Mutations at the interface of a nanobody with bacterial TonB

A helical leucine, set just after two arginines, marked the site addressed by this nanobody (VHH) on the bacterial energy transducer TonB. All structures and outcomes described here came from a structural model and are plausible predictions that have not been checked by experiment.

Target sequence: MRPPVQATVPAPPAPVPAAPAPAAVPMPQAPDPALEASYRDRIRQAVDAHKHYPRMARRLGVEGRVVLAFTLRADGRLAGVRVAESSGSELLDEAALQAVRDAAPFPPFPEGVGRERWDFTLPLYFALDS

Starting nanobody sequence: QVQLVESGGGLVQAGGSLRLSCAASGAVSSLNNMTWFRQAPGKEREFVAAVDLRIGITTYLPSVKGRFTISRDNAKNTVYLQMSSLKPEDTAVYYCGGAVPDPRDPDKQKRYWGQGTQVTVSS

Predicted complex (target, then binder):
């Protein structure tokens, strides 16, 4: 058993080797799944950038994973956030909630997404590994 | 280097008590905190209790508050977890962790782990 490394959800996909110059591709007819995946990654990065390890949790060696559920509006405003799965520590859970609040407002949804609201589930990891 | 050895696990009926021990050896003066985690089969490891070895502040998983007490004996470099009013939900392998500061980054710590001790609470 090892404590989880302070790693966010899996890193962005590894760079895809450049294919030969692409031939004409079919025009997208609906929101591109890659567009939605790119936006999710931007949200993950923004939340992770605002994650701060609570001083008391560090002092006590408390580590864990918090799963958050939150909703964004199309203009990027946060409509709500809650803890979906607790880390077992109020210190870490509150720090995770605060990270989402501090990251708001997020970028507006990309054109072509077609949603007025978007529900996200995001794990945040708190680890003290060297 | 720090070595941690847990002991005191076993089989106990619901409502019973156990005391776990975690004996630290090696570079023990470097330890900032000692923690107990537990892991039940098929579940993620979960924090149980911790003590700050500098000033003695403690914290607990809410579901064990009032039933479990973490304490220490500095002369023996040992941390205890007194568990009472045990429930079947407390069944898990209990791991002791101890952390030292990372000399390269004061915001990080290197954690050492014990081998774990099984606690089984039957109804």
């Amino acid at each position: 058993m090892r404590p989880p490394v302070q790693a966010t959800v899996p890193a962005p996909p590894a760079p895809v080797p450049a294919a030969p110059a692409p031939a004409a591709v079919p025009m997208p007819q609906a929101p591109d799944p890659a567009l939605e995946a790119s936006y999710r990654d931007r949200i993950r990065q923004a939340v992770d950038a605002h994650k701060h390890y609570p001083r008391m949790a560090r002092r006590l060696g408390v580590e864990g994973r918090v799963v958050l559920a939150f909703t964004l509006r199309a203009d990027g405003r946060l409509a709500g956030v809650r803890v979906a799965e607790s880390s077992g520590s109020e210190l870490l859970d509150e720090a995770a909630l605060q990270a989402v609040r501090d990251a708001a407002p997020f970028p507006p949804f990309p054109e072509g997404v077609g949603r007025e609201r978007w529900d996200f589930t995001l794990p945040l990891y708190f680890a003290l590994d060297s | 280097q720090v070595q941690l050895v847990e002991s005191g696990g076993g089989l106990v009926q619901a409502g019973g008590s156990l005391r776990l021990s975690c004996a630290a050896s090696g570079a023990v003066s470097s330890l900032n905190n000692m923690t107990w985690f537990r892991q039940a089969p098929g579940k993620e490891r979960e924090f149980v209790a911790a003590v700050d070895l500098r000033i003695g502040i403690t914290t607990y998983l809410p579901s064990v508050k009032g039933r479990f007490t973490i304490s220490r004996d500095n002369a023996k470099n040992t941390v205890y977890l007194q568990m009472s009013s045990l429930k079947p939900e407390d069944t898990a392998v209990y791991y002791c962790g101890g952390a030292v500061p990372d000399p390269r980054d004061p915001d990080k710590q290197k954690r050492y782990w014990g081998q774990g001790t099984q606690v089984t609470v039957s109804s």

Residues were numbered sequentially along each chain, without an antibody numbering scheme. In the starting complex, the nanobody's CDR1 and CDR2 loops met that leucine, TonB Leu60, and its neighbour Arg59. Framework residues lay against target Val62, Arg65 and Gly88, while CDR3 reached target Arg58, Gly61, Glu63 and the end of the chain, Leu128 to Ser130. Each candidate was made from and compared with the reference, meaning the best design up to that point.

(1) Q109R, in CDR3, was predicted to diminish binding sharply. Binder Gln109 had hydrogen-bonded to the backbone of target Arg58, rested against Leu128 and paired its own backbone with those of Leu128 and Ser130. With arginine, the model found no reliable binding geometry. A longer, positively charged side chain may have been a poor neighbour for target Arg58.

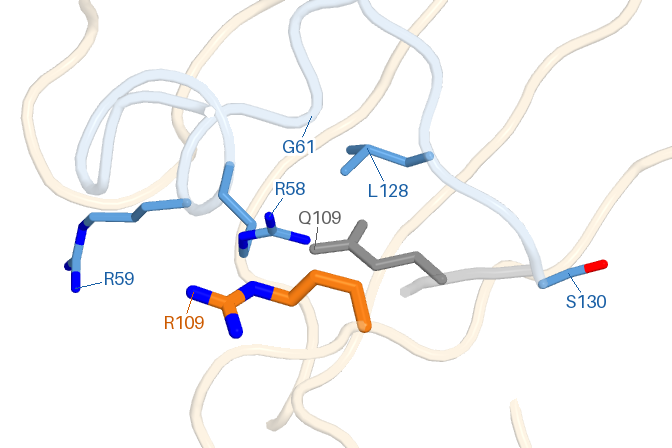
Q109R is shown with the old side chain in gray, the new one in orange and target residues, including Arg58, Leu128 and Ser130, in blue. The close-ups each come from a single predicted structure, whose polar contacts are dashed; the text goes by what most predictions agree on, which may be fewer bonds.

(2) The CDR2 mutation D52N was predicted to diminish binding. Binder Asp52 had lain against target Arg59 and formed a salt bridge with it. Asparagine is similar in size and still polar, but carries no charge. The resulting complex was too uncertain to show which difference mattered.

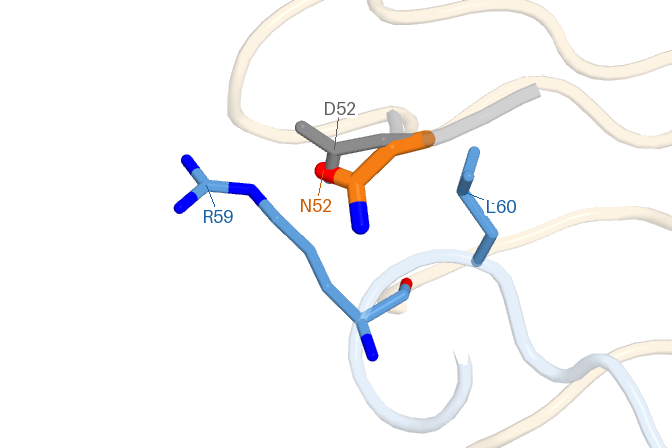
D52N is superimposed on the earlier design's pose, beside target Arg59 and Leu60.

(3) At the same position, D52G diminished predicted binding. Glycine left no side chain to meet target Arg59, and the nanobody could not be placed with confidence. Lost packing or a more flexible CDR2 backbone could have been responsible.

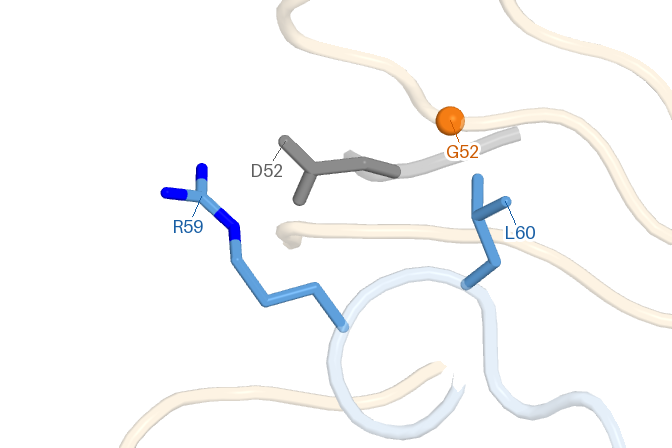
D52G is shown with target Arg59 and Leu60.

(4) Q109Y was predicted to diminish binding greatly. No dependable arrangement replaced the glutamine's contacts with target Arg58, Leu128 and Ser130. As with arginine, the side chain was probably too large for a position lying between the target's helix and its terminal segment.

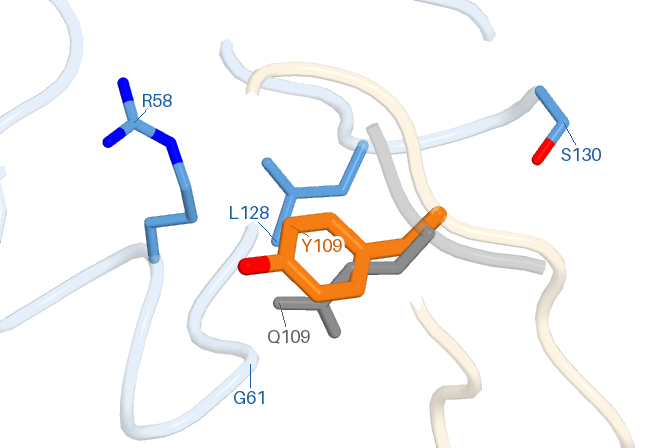
Q109Y is overlaid on the earlier design's pose, near target Arg58, Leu128 and Ser130.

(5) With T59G in CDR2, predicted binding was essentially unchanged. Binder Thr59 had packed against target Leu60, which glycine only grazed. Elsewhere, binder Thr35 gained a hydrogen bond to the Leu60 backbone and binder Glu44 settled against target Arg65, while binder Lys108 lost its contact with target Asp129. These changes may have cancelled out, and the mutation was not kept.

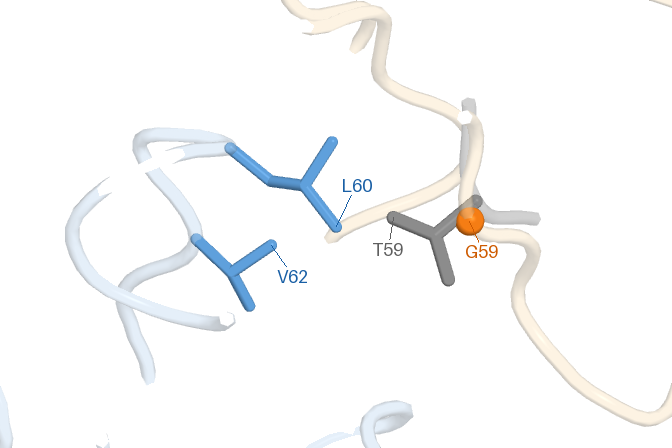
T59G is shown with target Leu60 and Val62.

(6) The CDR3 charge reversal K108D was predicted to diminish binding severely. Binder Lys108 had rested on target Asp129 and Ser130, whereas the candidate yielded no credible complex. Repulsion between the new aspartate and target Asp129 was a plausible cause.

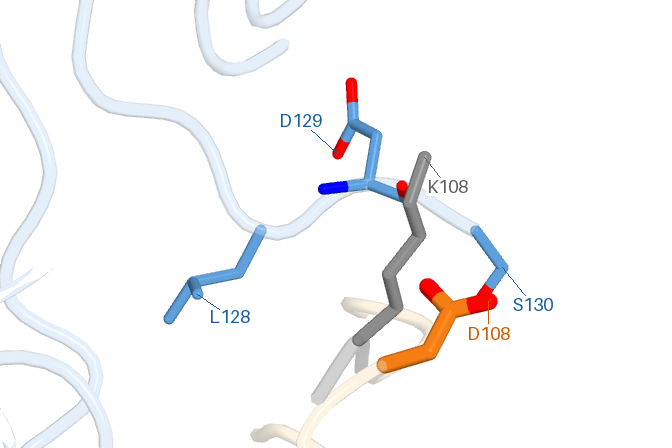
K108D is superimposed on the earlier design's pose, beside target Leu128, Asp129 and Ser130.

(7) D107G left predicted binding about the same. Binder Asp107 had contacted target Arg58 and formed a salt bridge with it; glycine instead engaged that residue through a backbone hydrogen bond. The salt bridge therefore appeared replaceable. The starting design remained the reference.

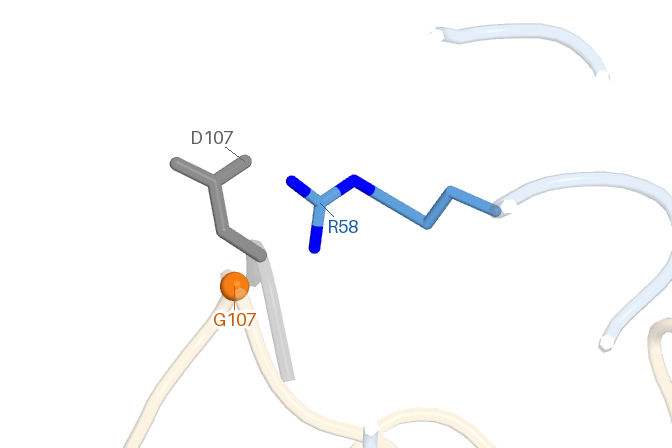
D107G is shown with target Arg58.

(8) In CDR2, A50I was predicted to diminish binding strongly. The methyl group of binder Ala50 had sat directly against target Leu60, and no well-defined complex emerged with isoleucine. Although a hydrophobic side chain suits leucine chemically, this larger, branched one probably took up the space that Leu60 needed.

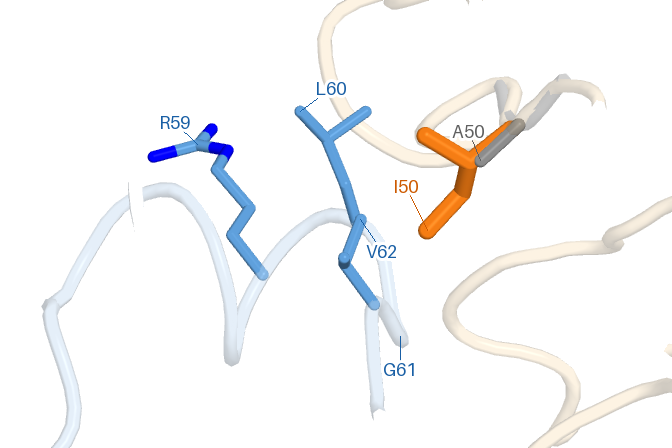
A50I is overlaid on the earlier design's pose, facing target Arg59 to Val62.

(9) D52A was predicted to boost binding. Binder Ala52 gave up the salt bridge to target Arg59 but stayed in contact with that residue and also reached Leu60. Since asparagine and glycine had both fared worse than aspartate, removing the charge could not alone explain the gain. More likely, a small nonpolar group suited the surface formed by the leucine and the arginine's aliphatic stem. This candidate became the reference.

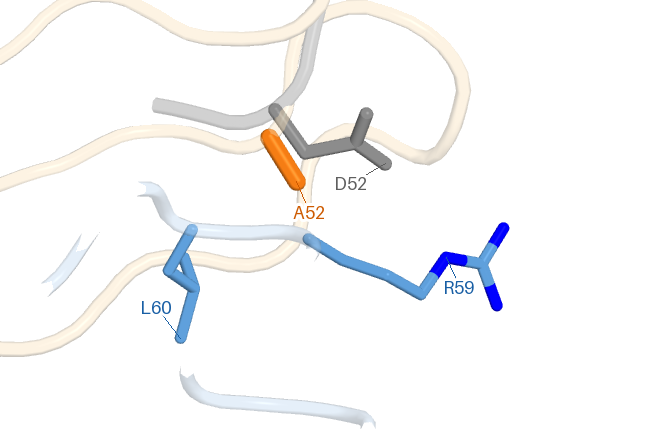
D52A is shown with target Arg59 and Leu60.

(10) Added to the D52A reference, Q109E was predicted to diminish binding sharply. The glutamine had linked target Arg58 with Leu128 and Ser130, but the glutamate candidate had no trustworthy placement. Glutamate retains glutamine's shape yet cannot donate a side-chain hydrogen bond to the Arg58 backbone, a loss that may have gone uncompensated in this background.

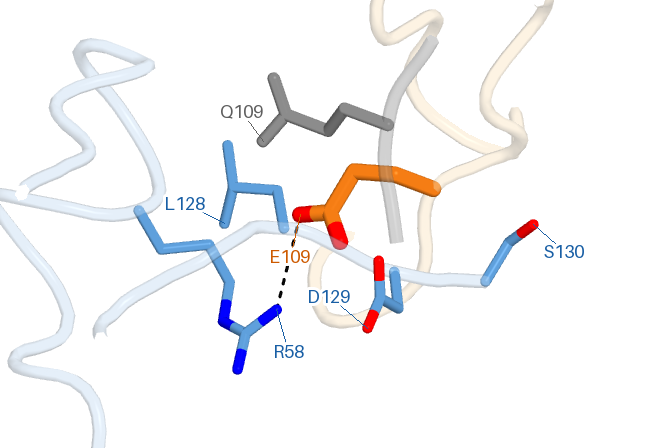
Q109E is shown with target Arg58 and Leu128 to Ser130.

(11) A99T, in CDR3, boosted predicted binding. Binder Ala99 had made no consistent target contact, and threonine only brushed target Leu128. Elsewhere, binder Asn33 gained packing against target Arg59, binder Thr35 hydrogen-bonded to the target Leu60 backbone, and binder Phe37 met target Glu63. Binder Asp102 and Asp107 lost their packing against target Ser130 and Arg58, respectively. The benefit may thus have come from a subtle resettling of the wider interface. A99T was carried forward with D52A.

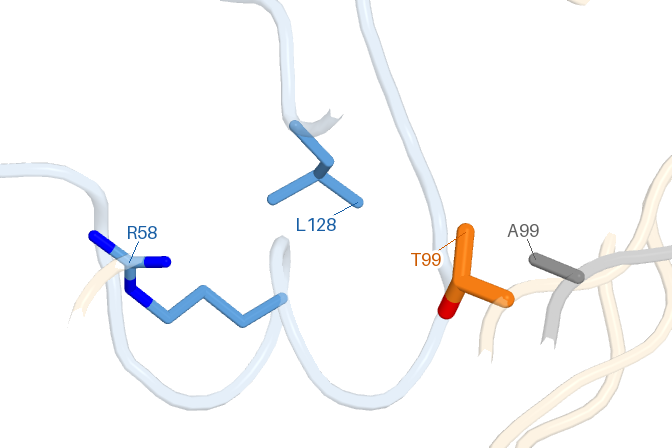
A99T is shown with target Arg58 and Leu128.

(12) Added to the D52A/A99T reference, Q109E was predicted to boost binding. Here binder Gln109 had hydrogen-bonded to the backbones of target Arg58 and Leu128. Glutamate exchanged those bonds for a salt bridge and packing with Arg58 and backbone hydrogen bonding with Ser130, while staying against Leu128. This candidate differed from candidate 10 only by A99T, suggesting that the threonine allowed a geometry in which the carboxylate could pair with the arginine. The reference became D52A/A99T/Q109E.

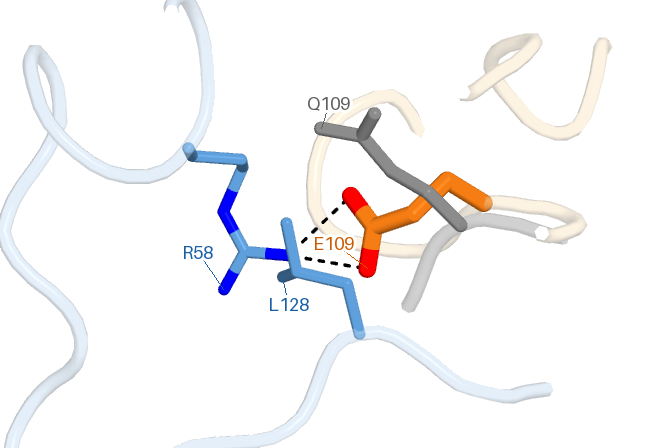
Q109E is shown with target Arg58 and Leu128.

(13) T99Q was predicted to diminish binding greatly. Binder Thr99 by now packed against target Leu128, whereas glutamine made only glancing contact with Arg58, Gly61 and Leu128, and the nanobody shifted on the target. Binder Asn33 lost its hydrogen bond to the target Arg58 backbone and its packing against Arg59 and Gly61. New contacts from binder Phe47, Thr59 and Pro62 to target Glu63, Val62 and Ser87, respectively, did not compensate. The longer side chain may have pushed CDR1 away from the helix.

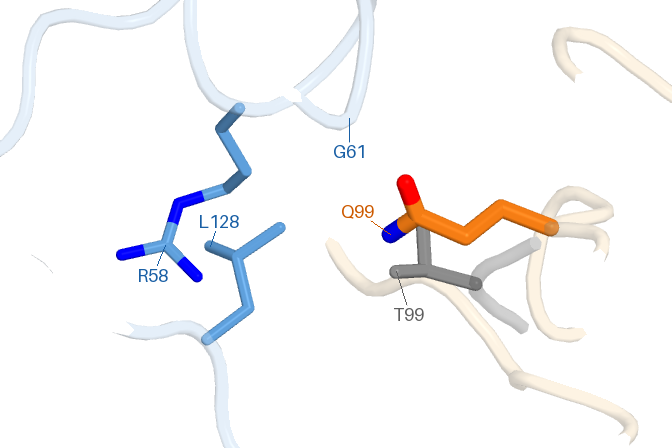
T99Q is shown with target Arg58, Gly61 and Leu128.

(14) Further along CDR3, R111Y severely diminished predicted binding. Binder Arg111 had hydrogen-bonded to the backbone of target Gly61 and formed a salt bridge with Glu63. The candidate gave no convincing complex, probably because a neutral, rigid ring could not fill both roles.

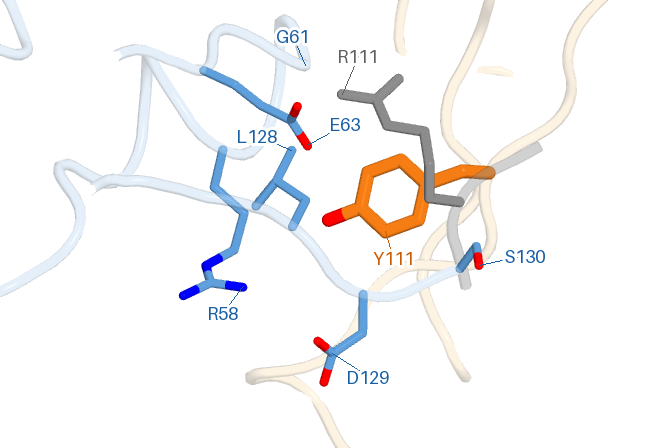
R111Y is shown with nearby target residues, including Gly61 and Glu63.

(15) A50Y was predicted to diminish binding drastically. The close fit of binder Ala50 against target Leu60 gave way to an unresolved binding mode. Together with the isoleucine result, this suggested that the position had little room for bulk, whether aliphatic or aromatic.

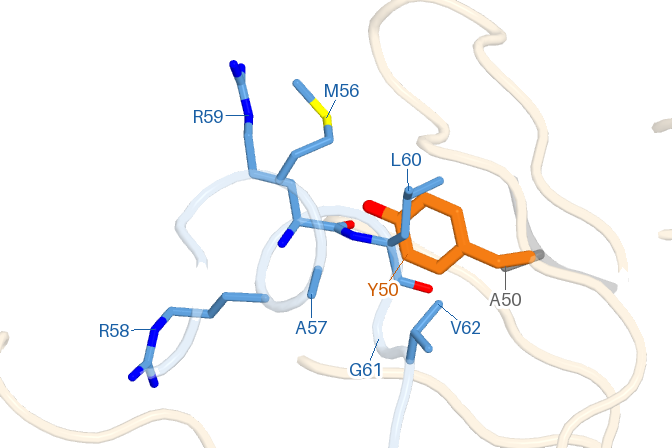
A50Y is superimposed on the earlier design's pose, against target Met56 to Val62.

(16) With T99D, predicted binding was sharply diminished. Binder Thr99 had leaned on target Leu128, and the aspartate candidate could not be positioned reliably. Aspartate lacks threonine's methyl group and may have brought an unfavourable charge close to that leucine or to binder Glu109. The reference was retained.

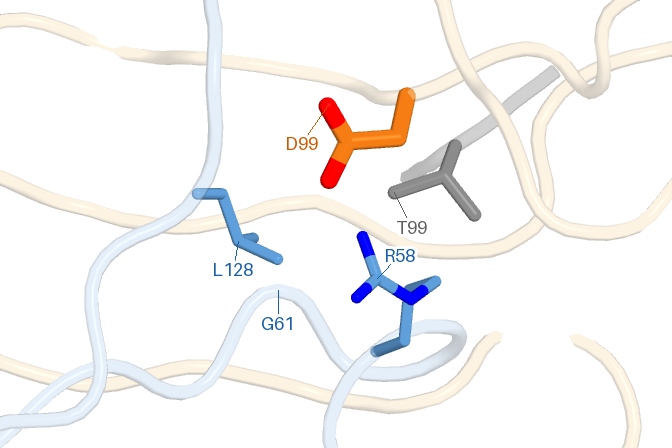
T99D is shown with target Arg58, Gly61 and Leu128.

The best design overall was candidate 12, D52A/A99T/Q109E. Its interface was modelled with confidence, and the mutations together were predicted to boost binding greatly over the starting nanobody.

Final nanobody sequence: QVQLVESGGGLVQAGGSLRLSCAASGAVSSLNNMTWFRQAPGKEREFVAAVALRIGITTYLPSVKGRFTISRDNAKNTVYLQMSSLKPEDTAVYYCGGTVPDPRDPDKEKRYWGQGTQVTVSS

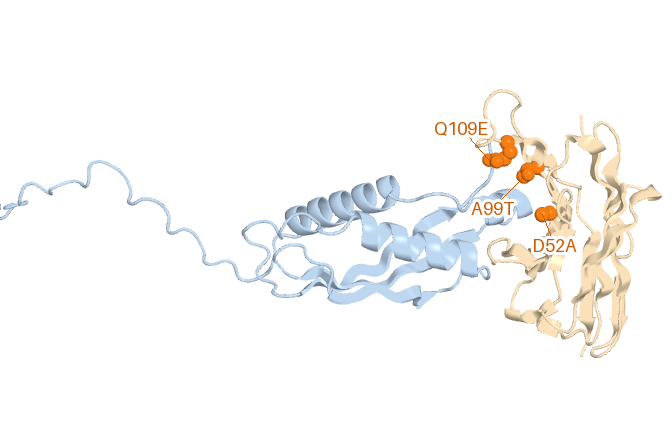
The whole final complex is shown with TonB in pale blue, the nanobody in pale orange and the side chains changed by D52A/A99T/Q109E as orange spheres.

Overall, the predictions favoured a binder that surrounded target Leu60 with small side chains, notably alanine at binder positions 50 and 52, while binder Asn33 and Thr35 hydrogen-bonded to the backbone at the end of the helix. In CDR3, they favoured a compact threonine at 99 against target Leu128, an arginine at 111 reaching target Gly61 and Glu63, and a glutamate at 109 paired with target Arg58. That glutamate helped with Thr99 present; with Ala99, glutamine was preferred. The side chains of binder Thr59 and Asp107 each appeared dispensable in the starting design. The predictions argued against bulk at binder position 50, asparagine or glycine at 52, glutamine or aspartate at 99, aspartate at 108, arginine or tyrosine at 109, and tyrosine at 111.